Minibinder design against an Amycolatopsis C40 family peptidase

Target sequence (possibly one domain of the peptidase): MSYAWGGGTAAGPSQGIRDGRVADRHGDYNKIGFDCGGLARYARARVGITLPHQRGAQFALGDRLPRAAGIEALHPGYLVFCRPGVIHNVGIYLGDGQMINAFASGTFIRTDPVDLHEYPGGVRLLP

Starting binder sequence: QSLKELFSKAFSNALKNFSEKERKKAEKDFRKAMESALKSGAKNSAEFFAQADKNISKIAKKYKGEKKKKLLLAMTIGLLLFLIEKFNQ

Structure prediction before any mutation:
């Protein structure tokens, strides 16, 4: 499954968008897949929770866990964000410091470690 | 960590309030759903995903309330990991 900029709905992977930026050089508008916000949106929709596509809005609207609680407060299925201040990415936590990640144009959906240097906190998927 | 270990840990944790018998049945049903989707004639990962997600929804209809949400969480994670294993090679 490809990363696709603007890809992902509540129903699953979708076609990426053309916006005249870096993703166009990777052909994302011809791919069906997810970006990081779309992946999070899909996962939450499956458990009956509607999210906006934008990762910053997802972080702002969620039931947040503080950074001080550490990664130990995360459970599998929670959303994991990176970069305090300006949210750069969101992933689905798997446990053991790992996440499912839609990283960037030109990559596939993959597993990545959570970057603890950039971790601002997580968001609960289920109450 | 291998995808197999990540799947086993994430699936078990999401279903930790299920009995061992219930977890084993859920895993068996998940595996059947993935195999059925592979055999459906899907041409690409998106078509596979759509069929697999539909198969998961059918399984979830057998559950209610909190168990349904936990099952859907576990199987959604499982689907994404299965997709990574089968379609990123």
């Amino acid at each position: 499954m490809s990363y696709a900029w603007g890809g992902g709905t509540a129903a699953g992977p979708s076609q990426g968008i053309r916006d005249g930026r870096v993703a166009d050089r990777h052909g994302d508008y011809n791919k069906i897949g997810f970006d990081c916000g779309g992946l999070a949106r899909y996962a939450r929709a499956r458990v009956g929770i509607t999210l906006p596509h934008q990762r910053g809005a997802q972080f702002a609207l969620g039931d947040r866990l503080p950074r001080a609680a550490g990664i130990e407060a995360l459970h599998p299925g929670y959303l994991v964000f990176c970069r305090p201040g300006v949210i750069h990415n969101v992933g689905i936590y798997l446990g053991d410091g790992q996440m499912i990640n839609a990283f960037a144009s030109g990559t596939f959906i993959r597993t990545d470690p959570v970057d603890l240097h950039e971790y601002p906190g997580g968001v609960r998927l289920l109450p | 960590q291998s995808l197999k270990e990540l799947f086993s840990k994430a699936f078990s944790n999401a279903l930790k309030n299920f009995s061992e018998k219930e977890r084993k049945k859920a895993e068996k049903d998940f595996r059947k759903a993935m195999e059925s989707a592979l055999k459906s004639g899907a041409k690409n990962s998106a078509e596979f995903f759509a069929q697999a997600d539909k198969n998961i929804s059918k399984i979830a209809k057998k559950y209610k309330g909190e168990k349904k949400k936990k099952l859907l969480l576990a199987m959604t994670i499982g689907l994404l990991l299965f997709l990574i294993e089968k379609f990123n090679q």

All structures and binding changes described here are computational predictions, not experimental observations.

1. The binder edits p.Ala46Val/p.Phe49Leu, both in helix 3, give a predicted gain over the starting design. Ala46 contacts target Ile32, and the larger valine also reaches target Met1 and Pro13. Leu49 gives up the phenylalanine's contact with Pro13 but stays against target Met1, Phe34 and Tyr42. Binder Ser45 gains a hydrogen bond to the Met1 backbone, and binder Thr76 shifts from Tyr42 to target Ala43 and Arg46. The pair may spread nonpolar bulk more evenly over this patch, though neither edit can be credited alone. Both are carried forward as the baseline.

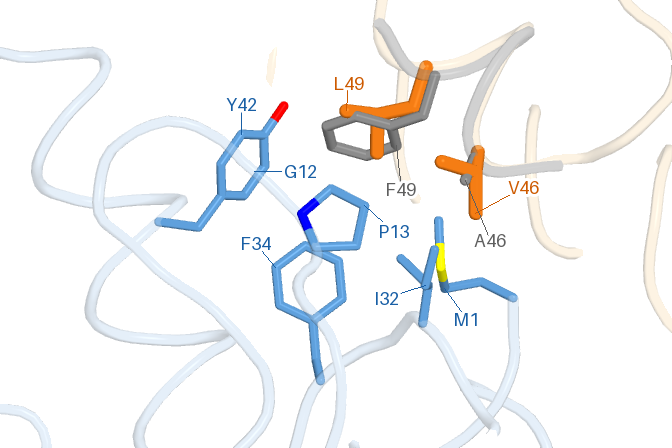
The p.Ala46Val/p.Phe49Leu edits near target Met1, Pro13, Ile32, Phe34 and Tyr42, with old side chains gray, new ones orange and target residues blue. Each close-up shows one of several predicted models, with close polar atoms joined by dashes; the text goes by what most predictions agree on, which may be fewer bonds.

2. With p.Leu49Ile, predicted affinity is about the same as the baseline's. The isomer keeps target Phe34 and trades target Met1 and Tyr42 for Pro13, while binder Ser45 and Val46 lose their contacts with Met1. This patch appears to accept either aliphatic shape. Leu49 stays.

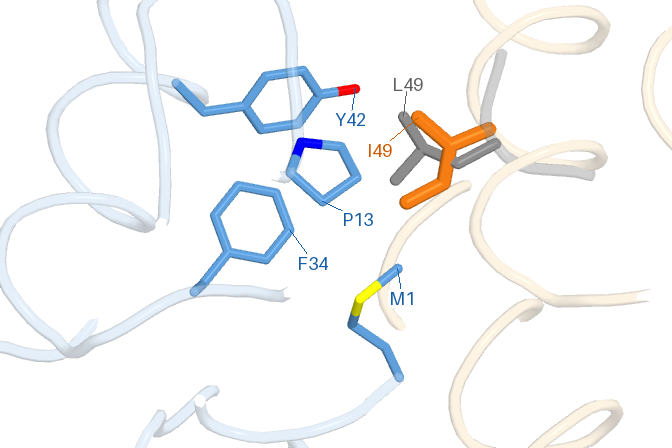
The p.Leu49Ile edit beside target Met1, Pro13, Phe34 and Tyr42.

3. The helix 4 edit p.Thr76Trp is predicted to destabilize the complex severely and is dropped. Threonine rests against Ala43 and Arg46 in a target helix, and tryptophan adds target Leu39, Tyr42 and Ile92. However, binder Asp53 loses its packing with Tyr42 and a backbone hydrogen bond with Arg46, and binder Ser57 also loses its bond to Arg46. The bulky indole probably crowds the interface, so touching more of the target need not mean a better fit.

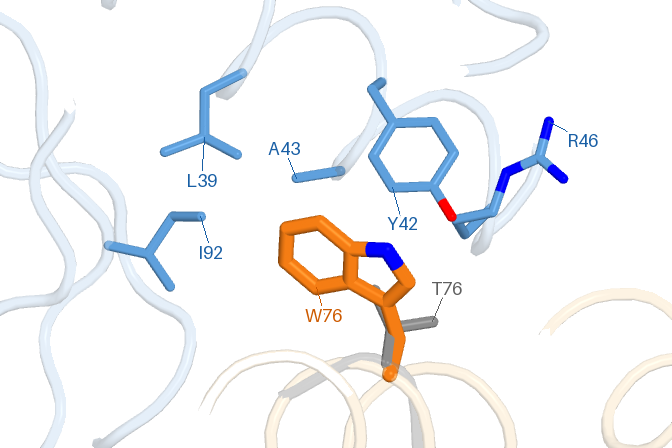
The p.Thr76Trp edit among target Leu39, Tyr42, Ala43, Arg46 and Ile92.

4. Also in helix 4, p.Leu72Ala is computed to be roughly neutral. Leucine lies against target Arg46, whereas alanine only grazes it and neighboring Val47. Binder Asp53 also loses its backbone hydrogen bond with Arg46. Neither lost interaction seems essential, and the baseline stands.

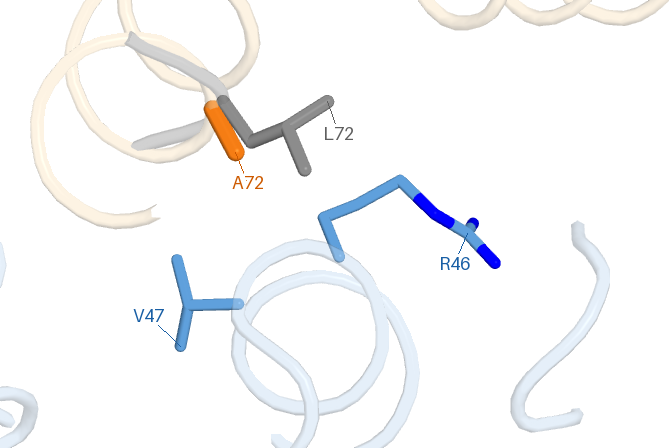
The p.Leu72Ala edit beside target Arg46 and Val47.

5. Predicted affinity is higher with p.Asn13Gln in helix 1. Both amide side chains contact Pro76 in a target loop, so the contacts do not explain the difference. Glutamine's extra methylene may let it settle more comfortably against the proline ring. Gln13 joins Val46 and Leu49 in the baseline.

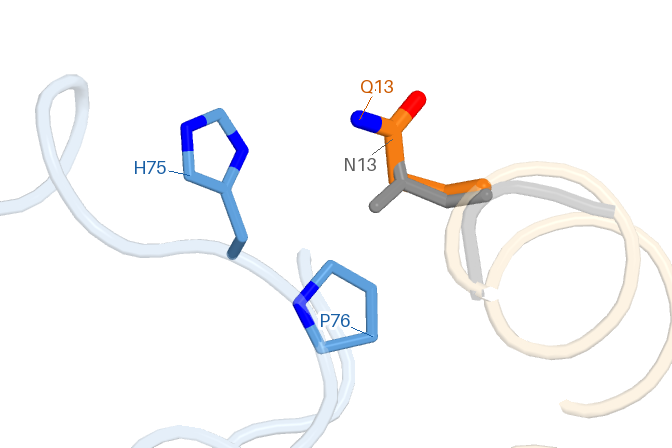
The p.Asn13Gln edit next to target His75 and Pro76.

6. The pair p.Ser12Asn/p.Leu83Ile leaves predicted affinity essentially unchanged and is not kept. Binder position 12 makes no consistent target contact with either side chain. At position 83 in helix 4, isoleucine meets target Met1 as leucine does, which suggests that the branching pattern matters little there.

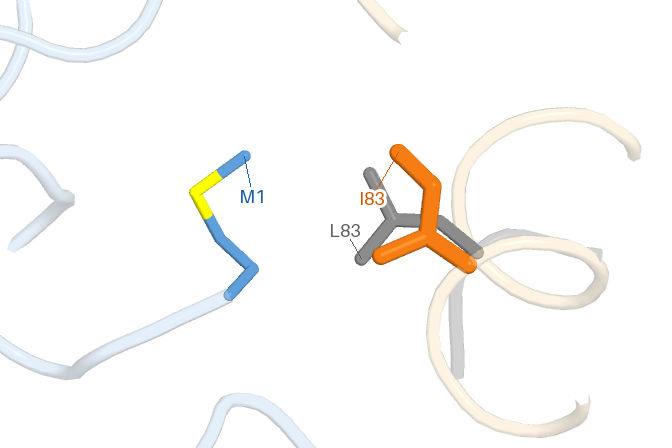
The p.Leu83Ile edit beside target Met1.

7. For p.Ala10Leu/p.Asp53Pro, there is no clear predicted gain or loss. Asp53 in helix 3 hydrogen-bonds to target Tyr42 and forms a salt bridge with target Arg46, but proline only brushes them. In helix 1, Leu10 keeps target Pro76 and loses target Leu94. Binder Lys9 and Gln13 gain contacts with target Asp96, while binder Leu6 loses target Gln98 and Thr111. Either the Asp53 interactions contribute little or other changes offset their loss. The baseline is retained.

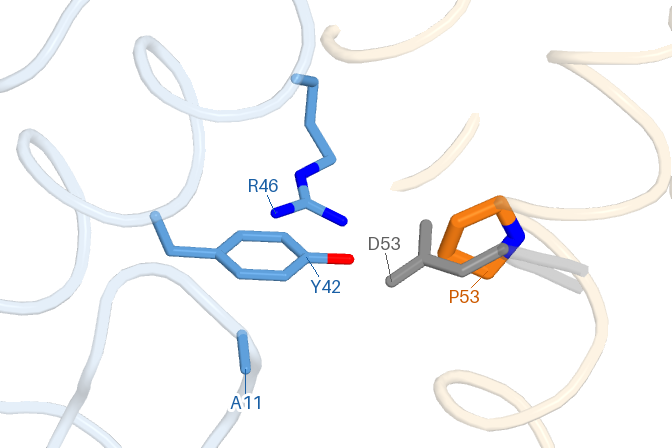
The p.Asp53Pro edit near target Ala11, Tyr42 and Arg46.

8. The edit p.Glu66Val is expected to have little effect on affinity. Neither side chain at this helix 4 position engages the target steadily, which probably explains why removing the charge makes so little difference. Glu66 remains.

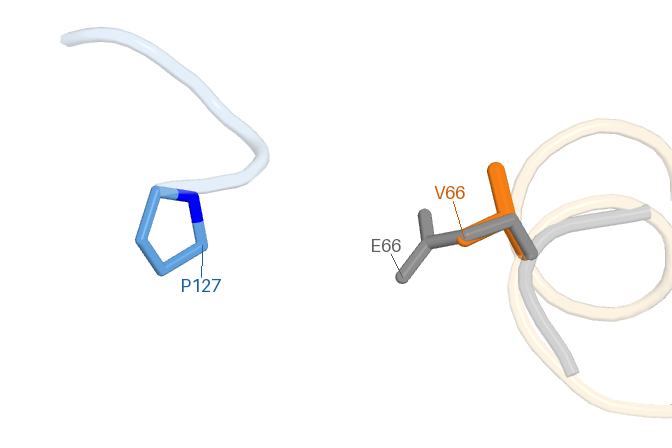
The p.Glu66Val edit with target Pro127.

9. Together, p.Val46Ser/p.Asp53Thr are computed to be about neutral and are not adopted. Serine only skims target Met1, Pro13 and Ile32, the patch that valine covers. Threonine keeps a hydrogen bond to target Tyr42 and contact with target Arg46, but the salt bridge disappears, as does binder Ser57's bond to Arg46. Taken with trial 7, this suggests that position 53 need not be charged. It also cautions against crediting Val46 alone for trial 1.

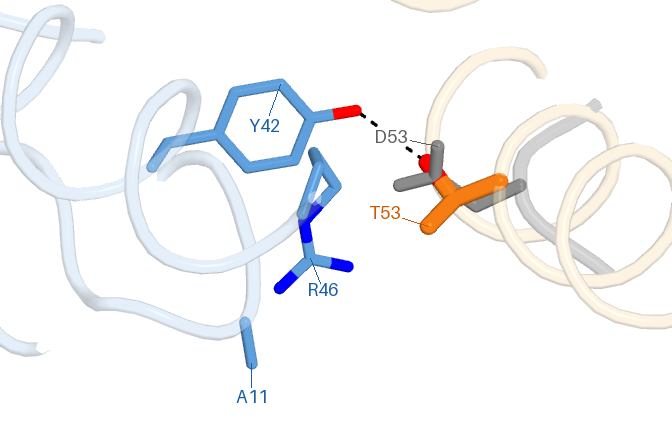
The p.Asp53Thr edit near target Ala11, Tyr42 and Arg46.

10. The edits p.Ala10Val/p.Leu81Pro bring a predicted loss and are discarded. Val10 has only marginal contact with target Pro76 and Leu94, where alanine fits closely, and binder Leu6 loses target Gln98 and Thr111. Pro81 still meets the target strand residues Leu94 and Ile100. Proline lacks a backbone amide hydrogen and may distort helix 4, though its effect cannot be separated from the valine's.

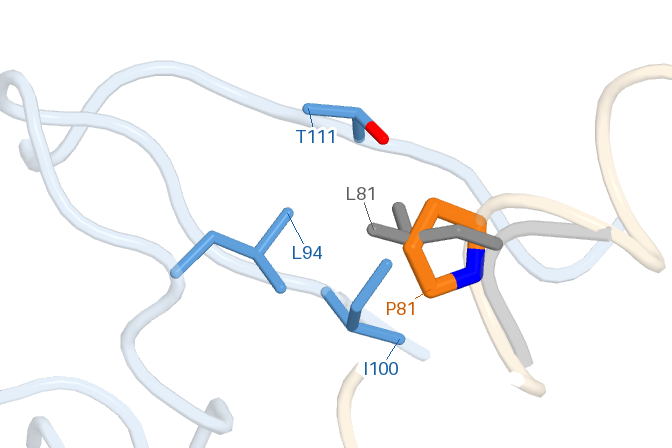
The p.Leu81Pro edit beside target Leu94, Ile100 and Thr111.

11. In helix 4, p.Leu79Phe/p.Ile84Leu is expected to reduce affinity. Phe79 firms up a faint contact with target Tyr42, and Leu84 adds target Ile100 while keeping Ile109 and Arg110. Elsewhere, binder Ala10, Ser45 and Leu73 lose interactions with target Leu94, Met1 and Gly77, respectively. The added local packing may come at the expense of the overall fit. Neither edit is kept.

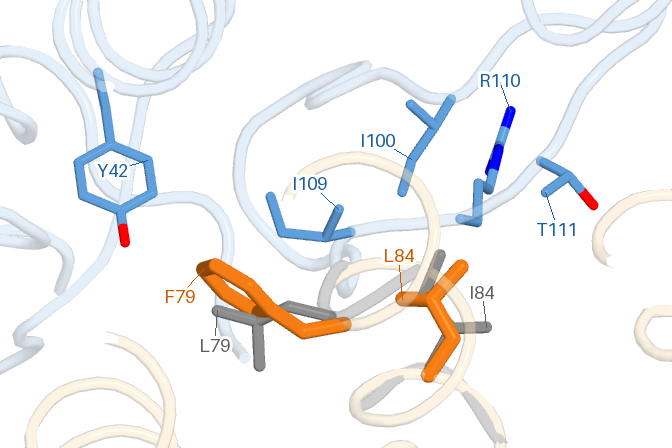
The p.Leu79Phe/p.Ile84Leu edits near target Tyr42, Ile100, Ile109 and Arg110.

12. Predicted affinity is lower with p.Leu73Ala/p.Ile84Val, so the baseline holds. Leu73 in helix 4 contacts target Gly77 and Leu126, whereas alanine hardly reaches target Val47 and Leu126. Val84 retains target Ile109 and Arg110 with a smaller side chain, and binder Asp53 and Ser57 lose hydrogen bonds with target Arg46. Reduced nonpolar burial is a plausible cause, to which either edit could contribute.

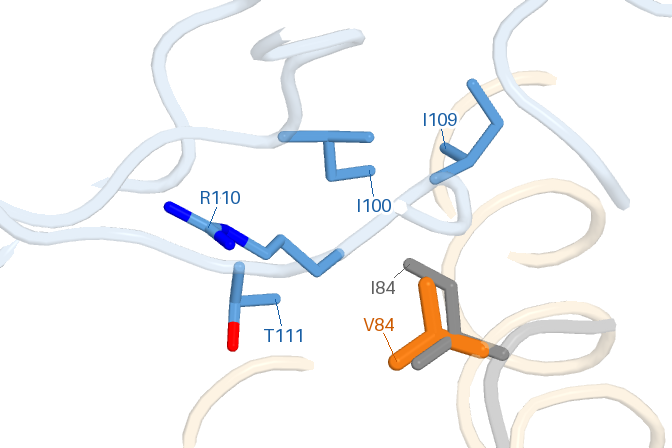
The p.Ile84Val edit among target Ile100, Ile109, Arg110 and Thr111.

13. The combination p.Leu6Phe/p.Ser45Gly is computed to be unfavorable and is set aside. Leu6 in helix 1 sits against the target strand residues Leu94, Gln98 and Thr111, but phenylalanine finds no lasting contact, perhaps because its rigid ring fits poorly. Gly45 loses the serine's hydrogen bond to the backbone of target Met1 and may also loosen helix 3.

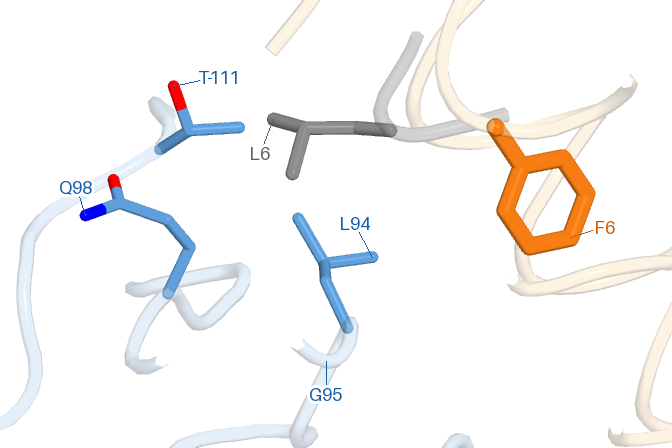
The p.Leu6Phe edit near target Leu94, Gln98 and Thr111.

14. The pair p.Leu6Ala/p.Lys69Gln is predicted to destabilize the complex. Ala6 loses the leucine's hold on target Leu94, Gln98 and Thr111. In helix 4, Gln69 exchanges the lysine's packing against target Leu126 for glancing contacts with target Val47 and Pro127. Both a larger and a smaller residue at position 6 now lose contact, which suggests that leucine is well sized, although each came with another edit. The baseline is unchanged.

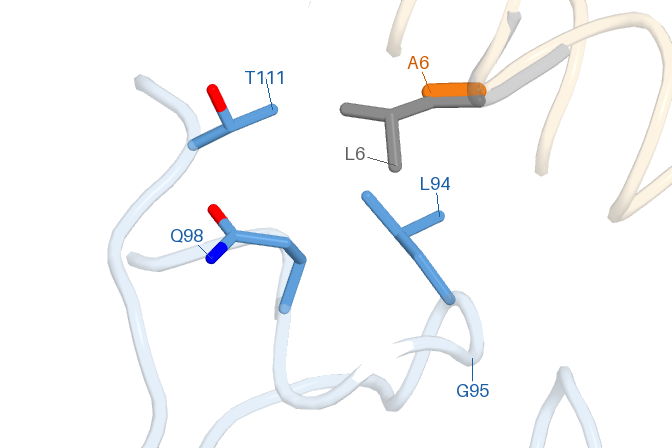
The p.Leu6Ala edit near target Leu94, Gln98 and Thr111.

15. With p.Asn88Arg in the binder's C-terminal loop, predicted affinity stays about level. Asparagine contacts target Phe108 and hydrogen-bonds to the backbone of target Ile109, while arginine merely brushes Phe108. These terminal interactions appear dispensable, but the edit offers no predicted gain and Asn88 stays.

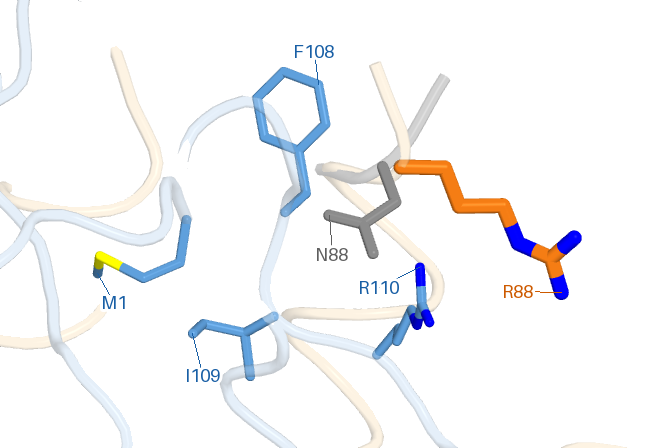
The p.Asn88Arg edit beside target Met1, Phe108, Ile109 and Arg110.

16. No appreciable change is predicted for p.Lys9Ser/p.Ser45Asp, and the pair is not adopted. Ser9 gives up the lysine's salt bridge with target Asp96. Asp45 preserves the packing against target Met1 and the hydrogen bond to its backbone, although binder Val46 and Leu83 lose contact with that residue. The salt bridge seems to add little, unless Asp45 compensates for it.

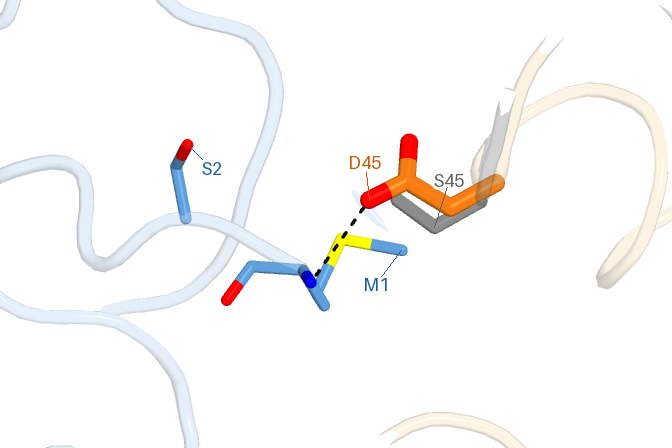
The p.Ser45Asp edit next to target Met1 and Ser2.

The best design overall is the baseline set in trial 5, which carries p.Asn13Gln/p.Ala46Val/p.Phe49Leu. Its predicted affinity is far higher than the starting design's, and its interface is modelled with confidence.

Final binder sequence: QSLKELFSKAFSQALKNFSEKERKKAEKDFRKAMESALKSGAKNSVEFLAQADKNISKIAKKYKGEKKKKLLLAMTIGLLLFLIEKFNQ

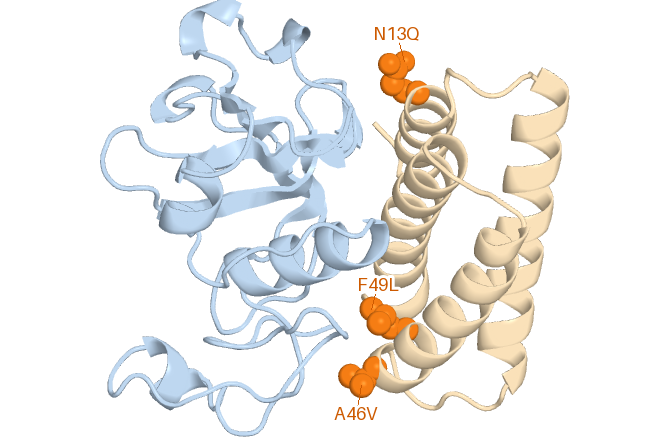
The whole final complex, with the target pale blue, the binder pale orange and the side chains changed by p.Asn13Gln/p.Ala46Val/p.Phe49Leu as orange spheres.

The predictions favor a binder that meets this target with medium-sized, mostly aliphatic side chains. Helix 4 supplies much of the interface: Leu73 against target Gly77 and Leu126, Leu80 and Leu81 around target Ile100, and Ile84 against target Ile109 and Arg110. In helix 3, Val46 paired with leucine or isoleucine at 49 suits the nonpolar patch around target Pro13, Ile32 and Phe34. In helix 1, the favored residues are leucine at 6, against target Leu94, and glutamine at 13, against target Pro76. Serine or aspartate at binder position 45 can hydrogen-bond to the backbone of target Met1, while the salt bridges from binder Lys9 and Asp53 appear replaceable.

The predictions argue most strongly against tryptophan at binder position 76, where compact threonine fits the target helix. On the less certain evidence of paired edits, they also disfavor resizing Leu6, trimming Leu73 and Ile84 together, combining Phe79 with Leu84, and placing proline at position 81.